# Designing a minibinder against Type VII secretion system extracellular protein C

The target is bacterial Type VII secretion system extracellular protein C: MNFNDIETMVKSKFKDIKKHAEEIAHEIEVRSGYLRKAEQYKRLEFNLSIALDDVESTAKDVQTAKSSANKDSVSVKGKAPNTLYIEKRNLMKQKLEMLGEDIDKNKESLQKAKGIAGEKASEYFNKAMN

The starting design is a 78-residue minibinder: MSDDVAEIVRELIALIKEYKRLNKKAIAKLSGIKDDEDDDSDEAWDELEDVLDDQLEVQARIRKALEKHIERLEDDDD

Every structure here is modelled, and every effect on binding is a prediction rather than a measurement.

## Design 1: Q55->R

Q55, on the binder's second helix, rests against target L99. Would Q55->R make a stronger or weaker binder?

Prediction: Weaker. No reliable bound arrangement emerges, perhaps because a positive charge sits poorly against leucine. The starting design remains the baseline.

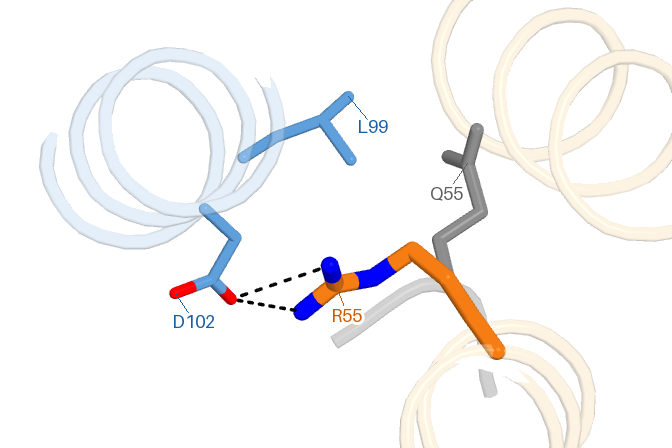
Q55->R near target L99 and D102, with the old side chain gray, the new one orange and target residues blue. Dashes in these pictures mark polar contacts in a single prediction; the text goes by what most predictions agree on, which may be fewer bonds.

## Design 2: S41->T

The binder's loop residue S41 has no consistent contact with the target. Will the target be held less tightly after S41->T?

Prediction: No, more tightly. Threonine makes no consistent contact either. Binder L30 gains target S68 while binder E49 loses its packing against target K95, but neither change clearly explains the improvement. T41 joins the baseline.

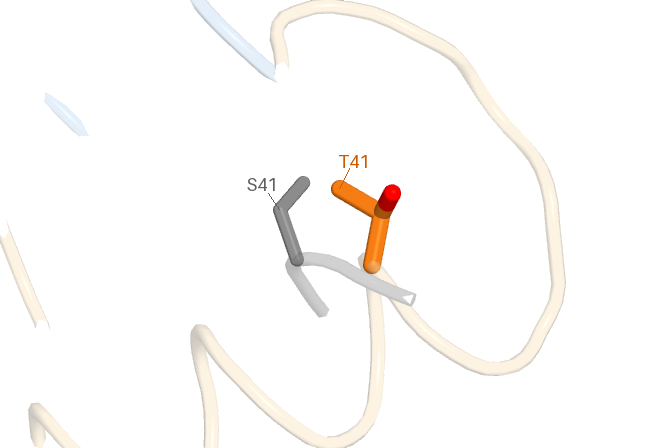
S41->T, with no target residue close enough to draw.

## Design 3: V9->F

V9, on the binder's first helix, touches target L44. Would you expect V9->F to loosen the binder's hold?

Prediction: No, the hold is about the same. The ring reaches target L44, L48 and A113, but binder I16 and L30 lose contacts, which may cancel the gain. The baseline keeps V9.

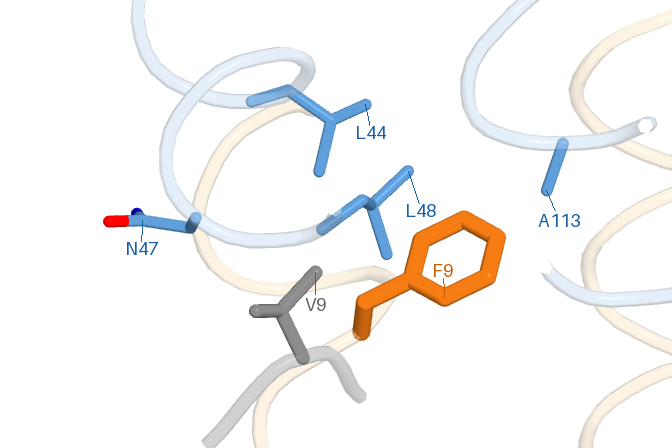
V9->F with target L44, N47, L48 and A113.

## Design 4: E74->D

Near the end of the binder's second helix, E74 forms a salt bridge with target K112. Is E74->D favourable or unfavourable for binding?

Prediction: Unfavourable. The modelled complex becomes uncertain. Aspartate keeps the charge but is one carbon shorter, so it may struggle to reach the lysine. E74 stays.

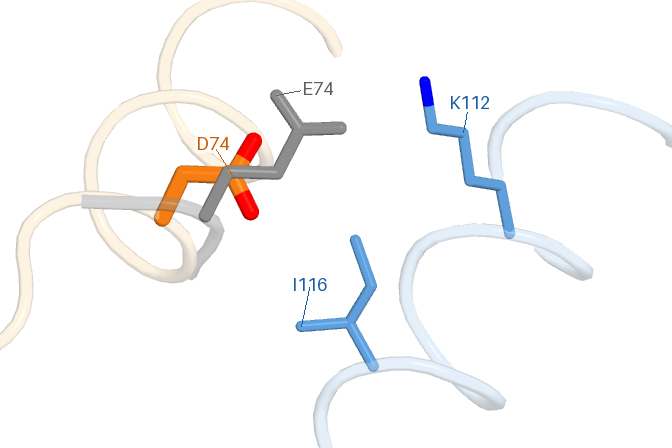
E74->D with target K112 and I116.

## Design 5: D53->L

D53, on the binder's second helix, pairs with the positive charge of target K95. What does D53->L do to binding?

Prediction: It impairs binding severely. The binder finds no dependable placement. Leucine cannot form a salt bridge, which suggests that this charge pair matters. D53 stays.

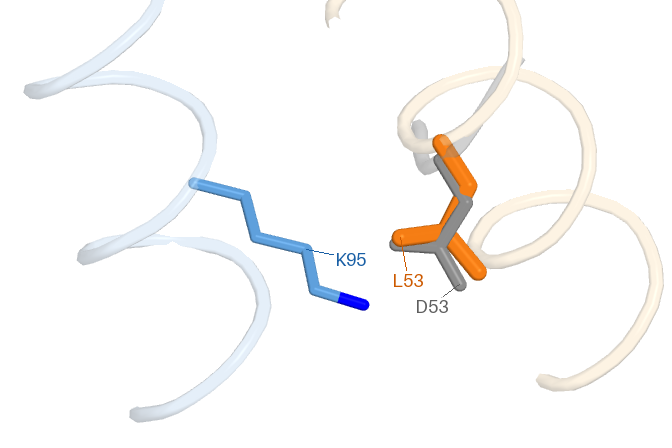
D53->L with target K95.

## Design 6: I33->K

I33 lies in the binder's loop and makes no lasting target contact. How does I33->K affect the thermodynamic favourability of binding?

Prediction: It drops sharply. The model settles on no convincing complex. Contacts do not explain this, though isoleucine may help support the loop's shape. I33 stays.

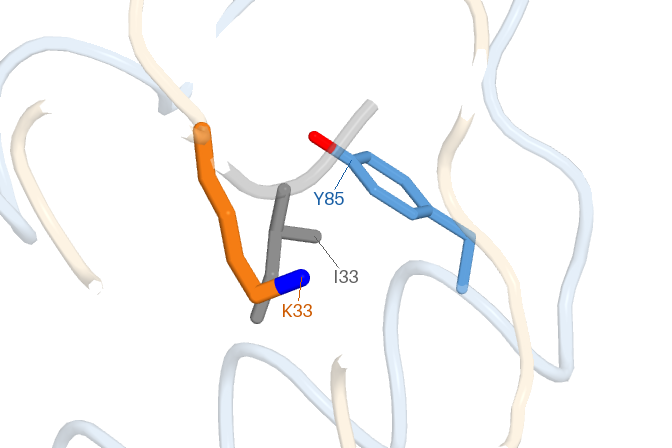
I33->K with target Y85.

## Design 7: E49->F

On the binder's second helix, E49 forms salt bridges with target K88 and K95 and touches M92. Would E49->F give a stronger or weaker binder?

Prediction: Stronger. The ring lies against target K88, L91, M92 and K95. Lysine has a long hydrocarbon stem, so these four probably offer a greasy patch worth more than the lost charge pairs. Elsewhere, binder N23 gains a hydrogen bond to target D61. F49 joins the baseline.

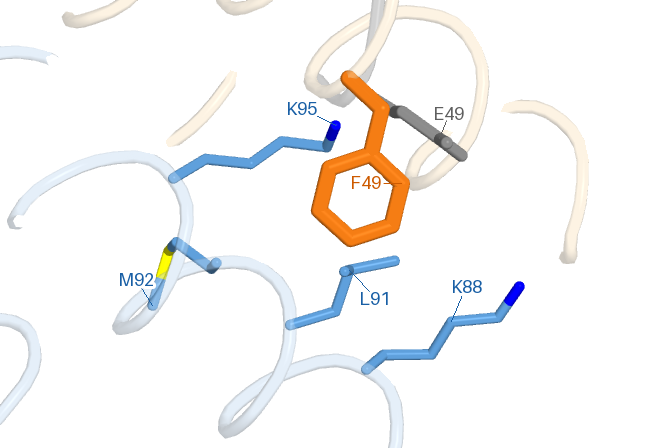
E49->F with target K88, L91, M92 and K95.

## Design 8: L73->Y

L73, late in the binder's second helix, touches target I116 and has a backbone hydrogen bond with K120. Will the target be bound less tightly after L73->Y?

Prediction: Yes, much less tightly. Tyrosine touches target Y41, L44 and I116, but the K120 bond disappears, as does the one from binder N23 to target D61. A rigid ring may wedge the partners out of alignment. L73 stays.

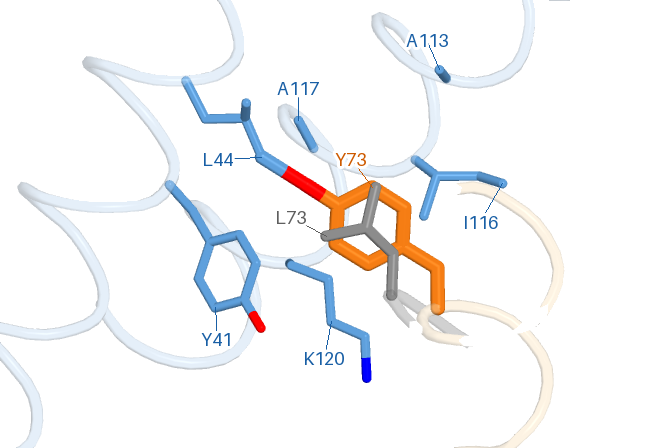
L73->Y with target Y41, L44, A113, I116, A117 and K120.

## Design 9: D40->F

The binder's loop residue D40 only grazes target Y85. Would you expect D40->F to loosen the hold?

Prediction: No, it is essentially unchanged. Phenylalanine finds no stable partner, and binder D35 loses contact with target Y85. The position seems too peripheral to reward a hydrophobic group. The baseline keeps D40.

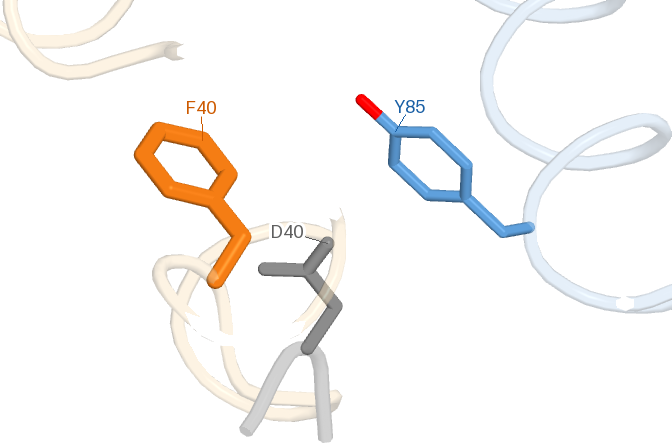
D40->F with target Y85.

## Design 10: I62->V

I62, on the binder's second helix, sits against target N106. Is I62->V favourable or unfavourable?

Prediction: Unfavourable. Valine still touches target N106, but with one carbon fewer it probably fills the space less well. Binder N23 also trades its hydrogen bond to target D61 for contact with T58. I62 stays.

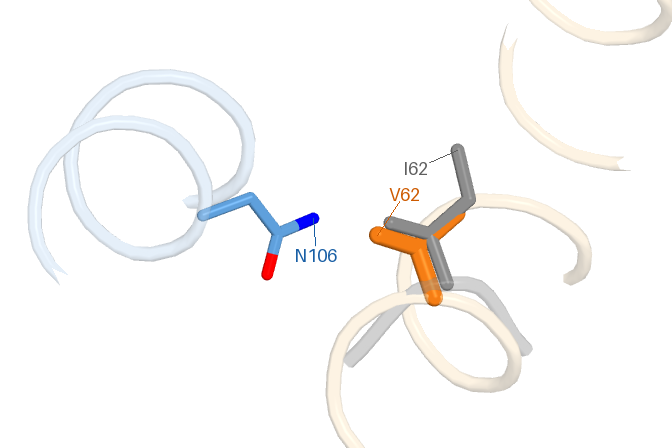
I62->V with target N106.

## Design 11: L66->E

One helical turn further along the binder, L66 nestles against target N106, S109 and L110. What does L66->E do to binding?

Prediction: It greatly impairs binding. Glutamate keeps target N106 and S109 but loses L110, and binder Q59 loses target I103. The likely cost is burying a charge where two leucines met. L66 stays.

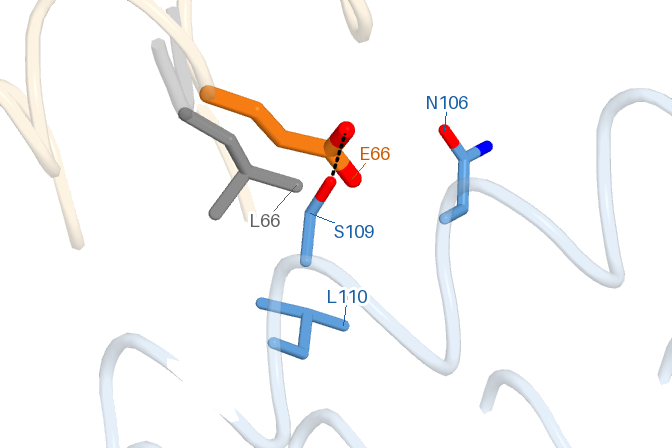
L66->E with target N106, S109 and L110.

## Design 12: L73->F

Binder L73 contacts target I116 and bonds through the backbone with K120. How does L73->F affect the favourability of binding?

Prediction: It falls steeply. No trustworthy complex results. Phenylalanine lacks tyrosine's hydroxyl, so the ring itself looks like the shared problem. L73 stays.

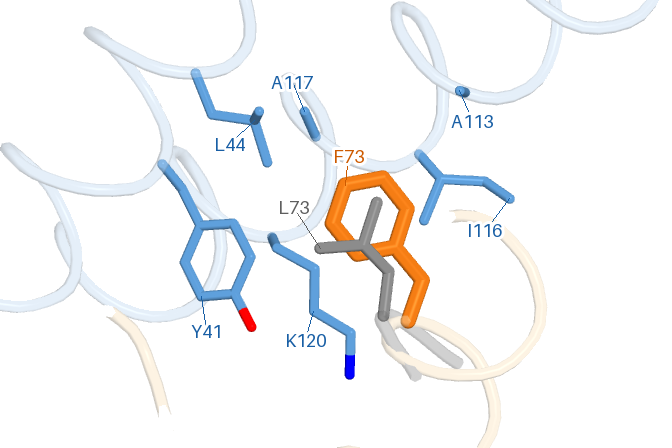
L73->F with target Y41, L44, A113, I116, A117 and K120.

## Design 13: S2->A

S2, at the start of the binder's first helix, brushes target Q40. Would S2->A make a stronger or weaker binder?

Prediction: Neither; it is comparable. Alanine brushes target Q40 just as lightly, so the hydroxyl probably adds little. Binder D76 gains a backbone hydrogen bond with target K120, to no evident benefit. The baseline keeps S2.

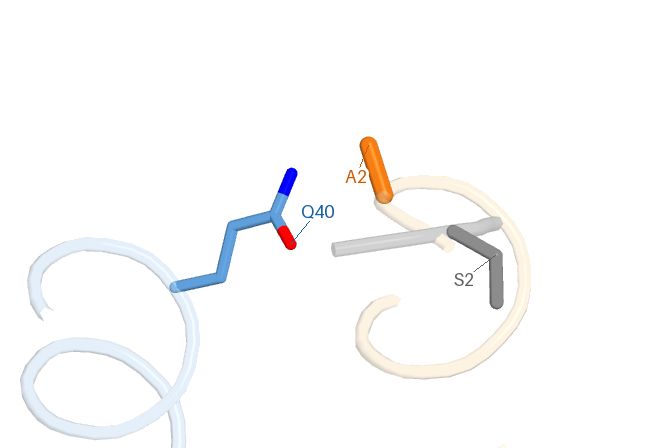
S2->A with target Q40, the old binder overlaid on the new pose.

## Design 14: R63->N

In the current baseline, R63 on the binder's second helix makes only glancing contact with target N106. Will the target be held less tightly after R63->N?

Prediction: Yes, far less tightly. Asparagine skims target K105 and N106, while the distant binder residues N23 and D77 lose their bonds to target D61 and K120. Local contacts explain little. Arginine does pair with target D102 in the starting model, so its charge may matter. R63 stays.

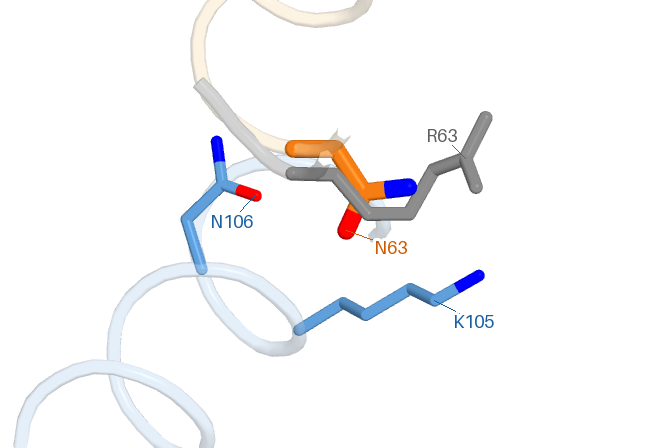
R63->N with target K105 and N106.

## Design 15: L73->R

Binder L73 still has its contact with target I116 and its backbone bond with K120. Would you expect L73->R to loosen the hold?

Prediction: Yes, considerably. The binder's position becomes uncertain. Arginine is flexible, but it brings a bulky positive group to a largely nonpolar spot near target K120, probably a poor match. L73 stays.

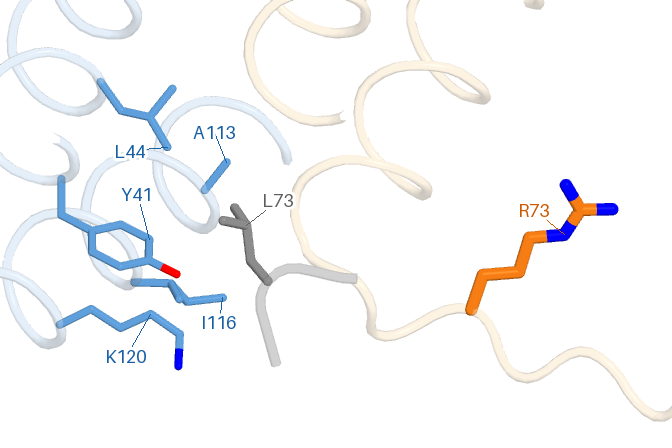
L73->R with target Y41, L44, A113, I116 and K120, the variant overlaid on the earlier design's pose.

## Design 16: L73->M

The binder's L73 meets target I116 with its branched side chain and K120 with its backbone. Is L73->M favourable or unfavourable?

Prediction: Favourable. Methionine keeps both interactions and adds target Y41, A113 and A117. Nearby, binder D76 gains a salt bridge with target K37 and contacts with Y41 and K120. A slender, flexible, uncharged chain seems to fit where rings and arginine do not. M73 joins the baseline.

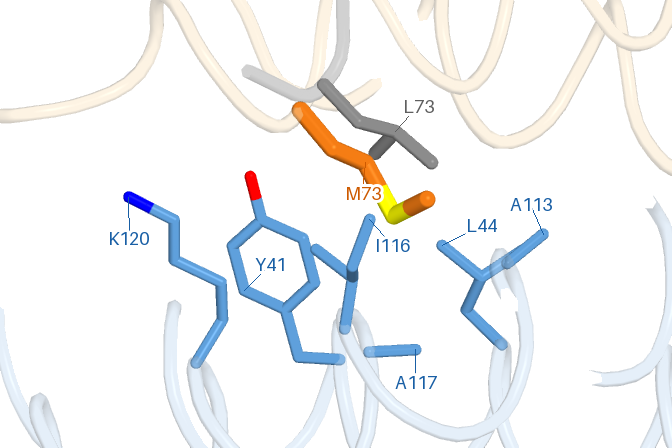
L73->M with target Y41, L44, A113, I116, A117 and K120.

## Design 17: V9->F

With F49 and M73 now in the binder, its V9 touches target L44 and N47. What does V9->F do to binding in this setting?

Prediction: It enhances binding. The ring touches only target N47, but binder V5, K20 and N23 gain packing against target Y41, D54 and T58, respectively. The same substitution was neutral earlier, so its benefit may depend on how the rest of the binder seats the first helix. F9 joins the baseline.

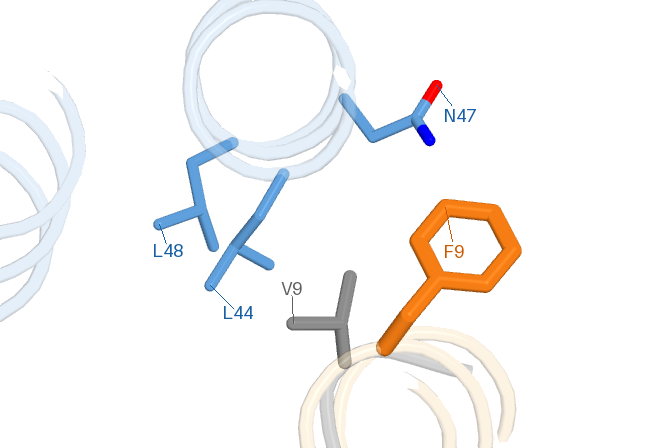
V9->F with target L44, N47 and L48.

## Design 18: I70->F

I70, on the binder's second helix, fits against target S109, K112 and A113. How does I70->F affect the favourability of binding?

Prediction: It goes down markedly. The ring trades target S109 for I116, and binder V5 loses target Q40 and L44. The extra bulk may lever the neighbouring helix away. I70 stays.

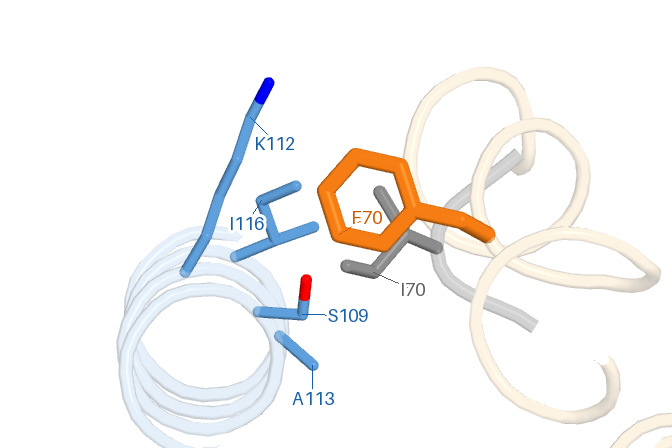
I70->F with target S109, K112, A113 and I116.

## The best design

Design 17 is the best overall, combining S41->T, E49->F, L73->M and V9->F. It is predicted to bind far better than the starting design, with a confidently modelled interface.

Its sequence is: MSDDVAEIFRELIALIKEYKRLNKKAIAKLSGIKDDEDDDTDEAWDELFDVLDDQLEVQARIRKALEKHIERMEDDDD

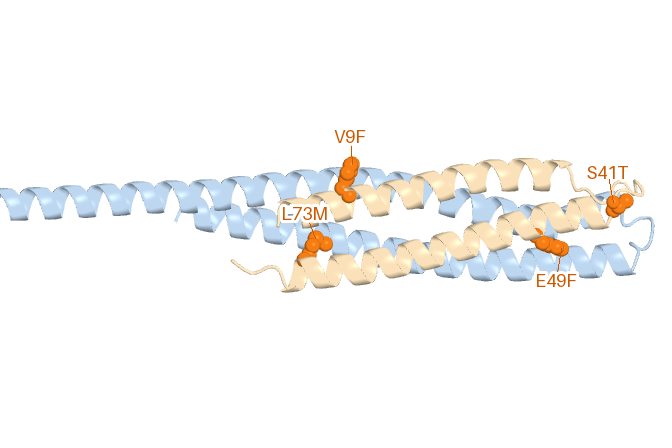
The final complex, with the target pale blue, the binder pale orange and the substituted side chains as orange spheres.

## What this target wants

The predictions favor two helices laid along the target's helical face, with most contacts coming from the second. There, they favor an aromatic ring at binder position 49, over target K88, L91, M92 and K95. Further along, they favor aliphatic side chains of the right size: I62 against target N106, L66 against L110, I70 against A113, and a flexible M73 among Y41, A113, I116 and A117.

They also favor keeping the binder's charge pairs: D53 with target K95, E74 with target K112 and, less certainly, R63 with target D102.

On the binder's first helix, V5, I16, Y19, K20 and N23 contact the target, though none was varied. F9 is predicted to help only in the later baseline. In the loop, the predictions favor I33 and T41 despite their lack of steady contacts, while the substitutions at positions 2 and 40 make little difference.

The changes to avoid, on these predictions, are rings at binder positions 70 and 73, new charges at 33, 55, 66 and 73, loss of the charge at 53, and shorter side chains at 62, 63 and 74.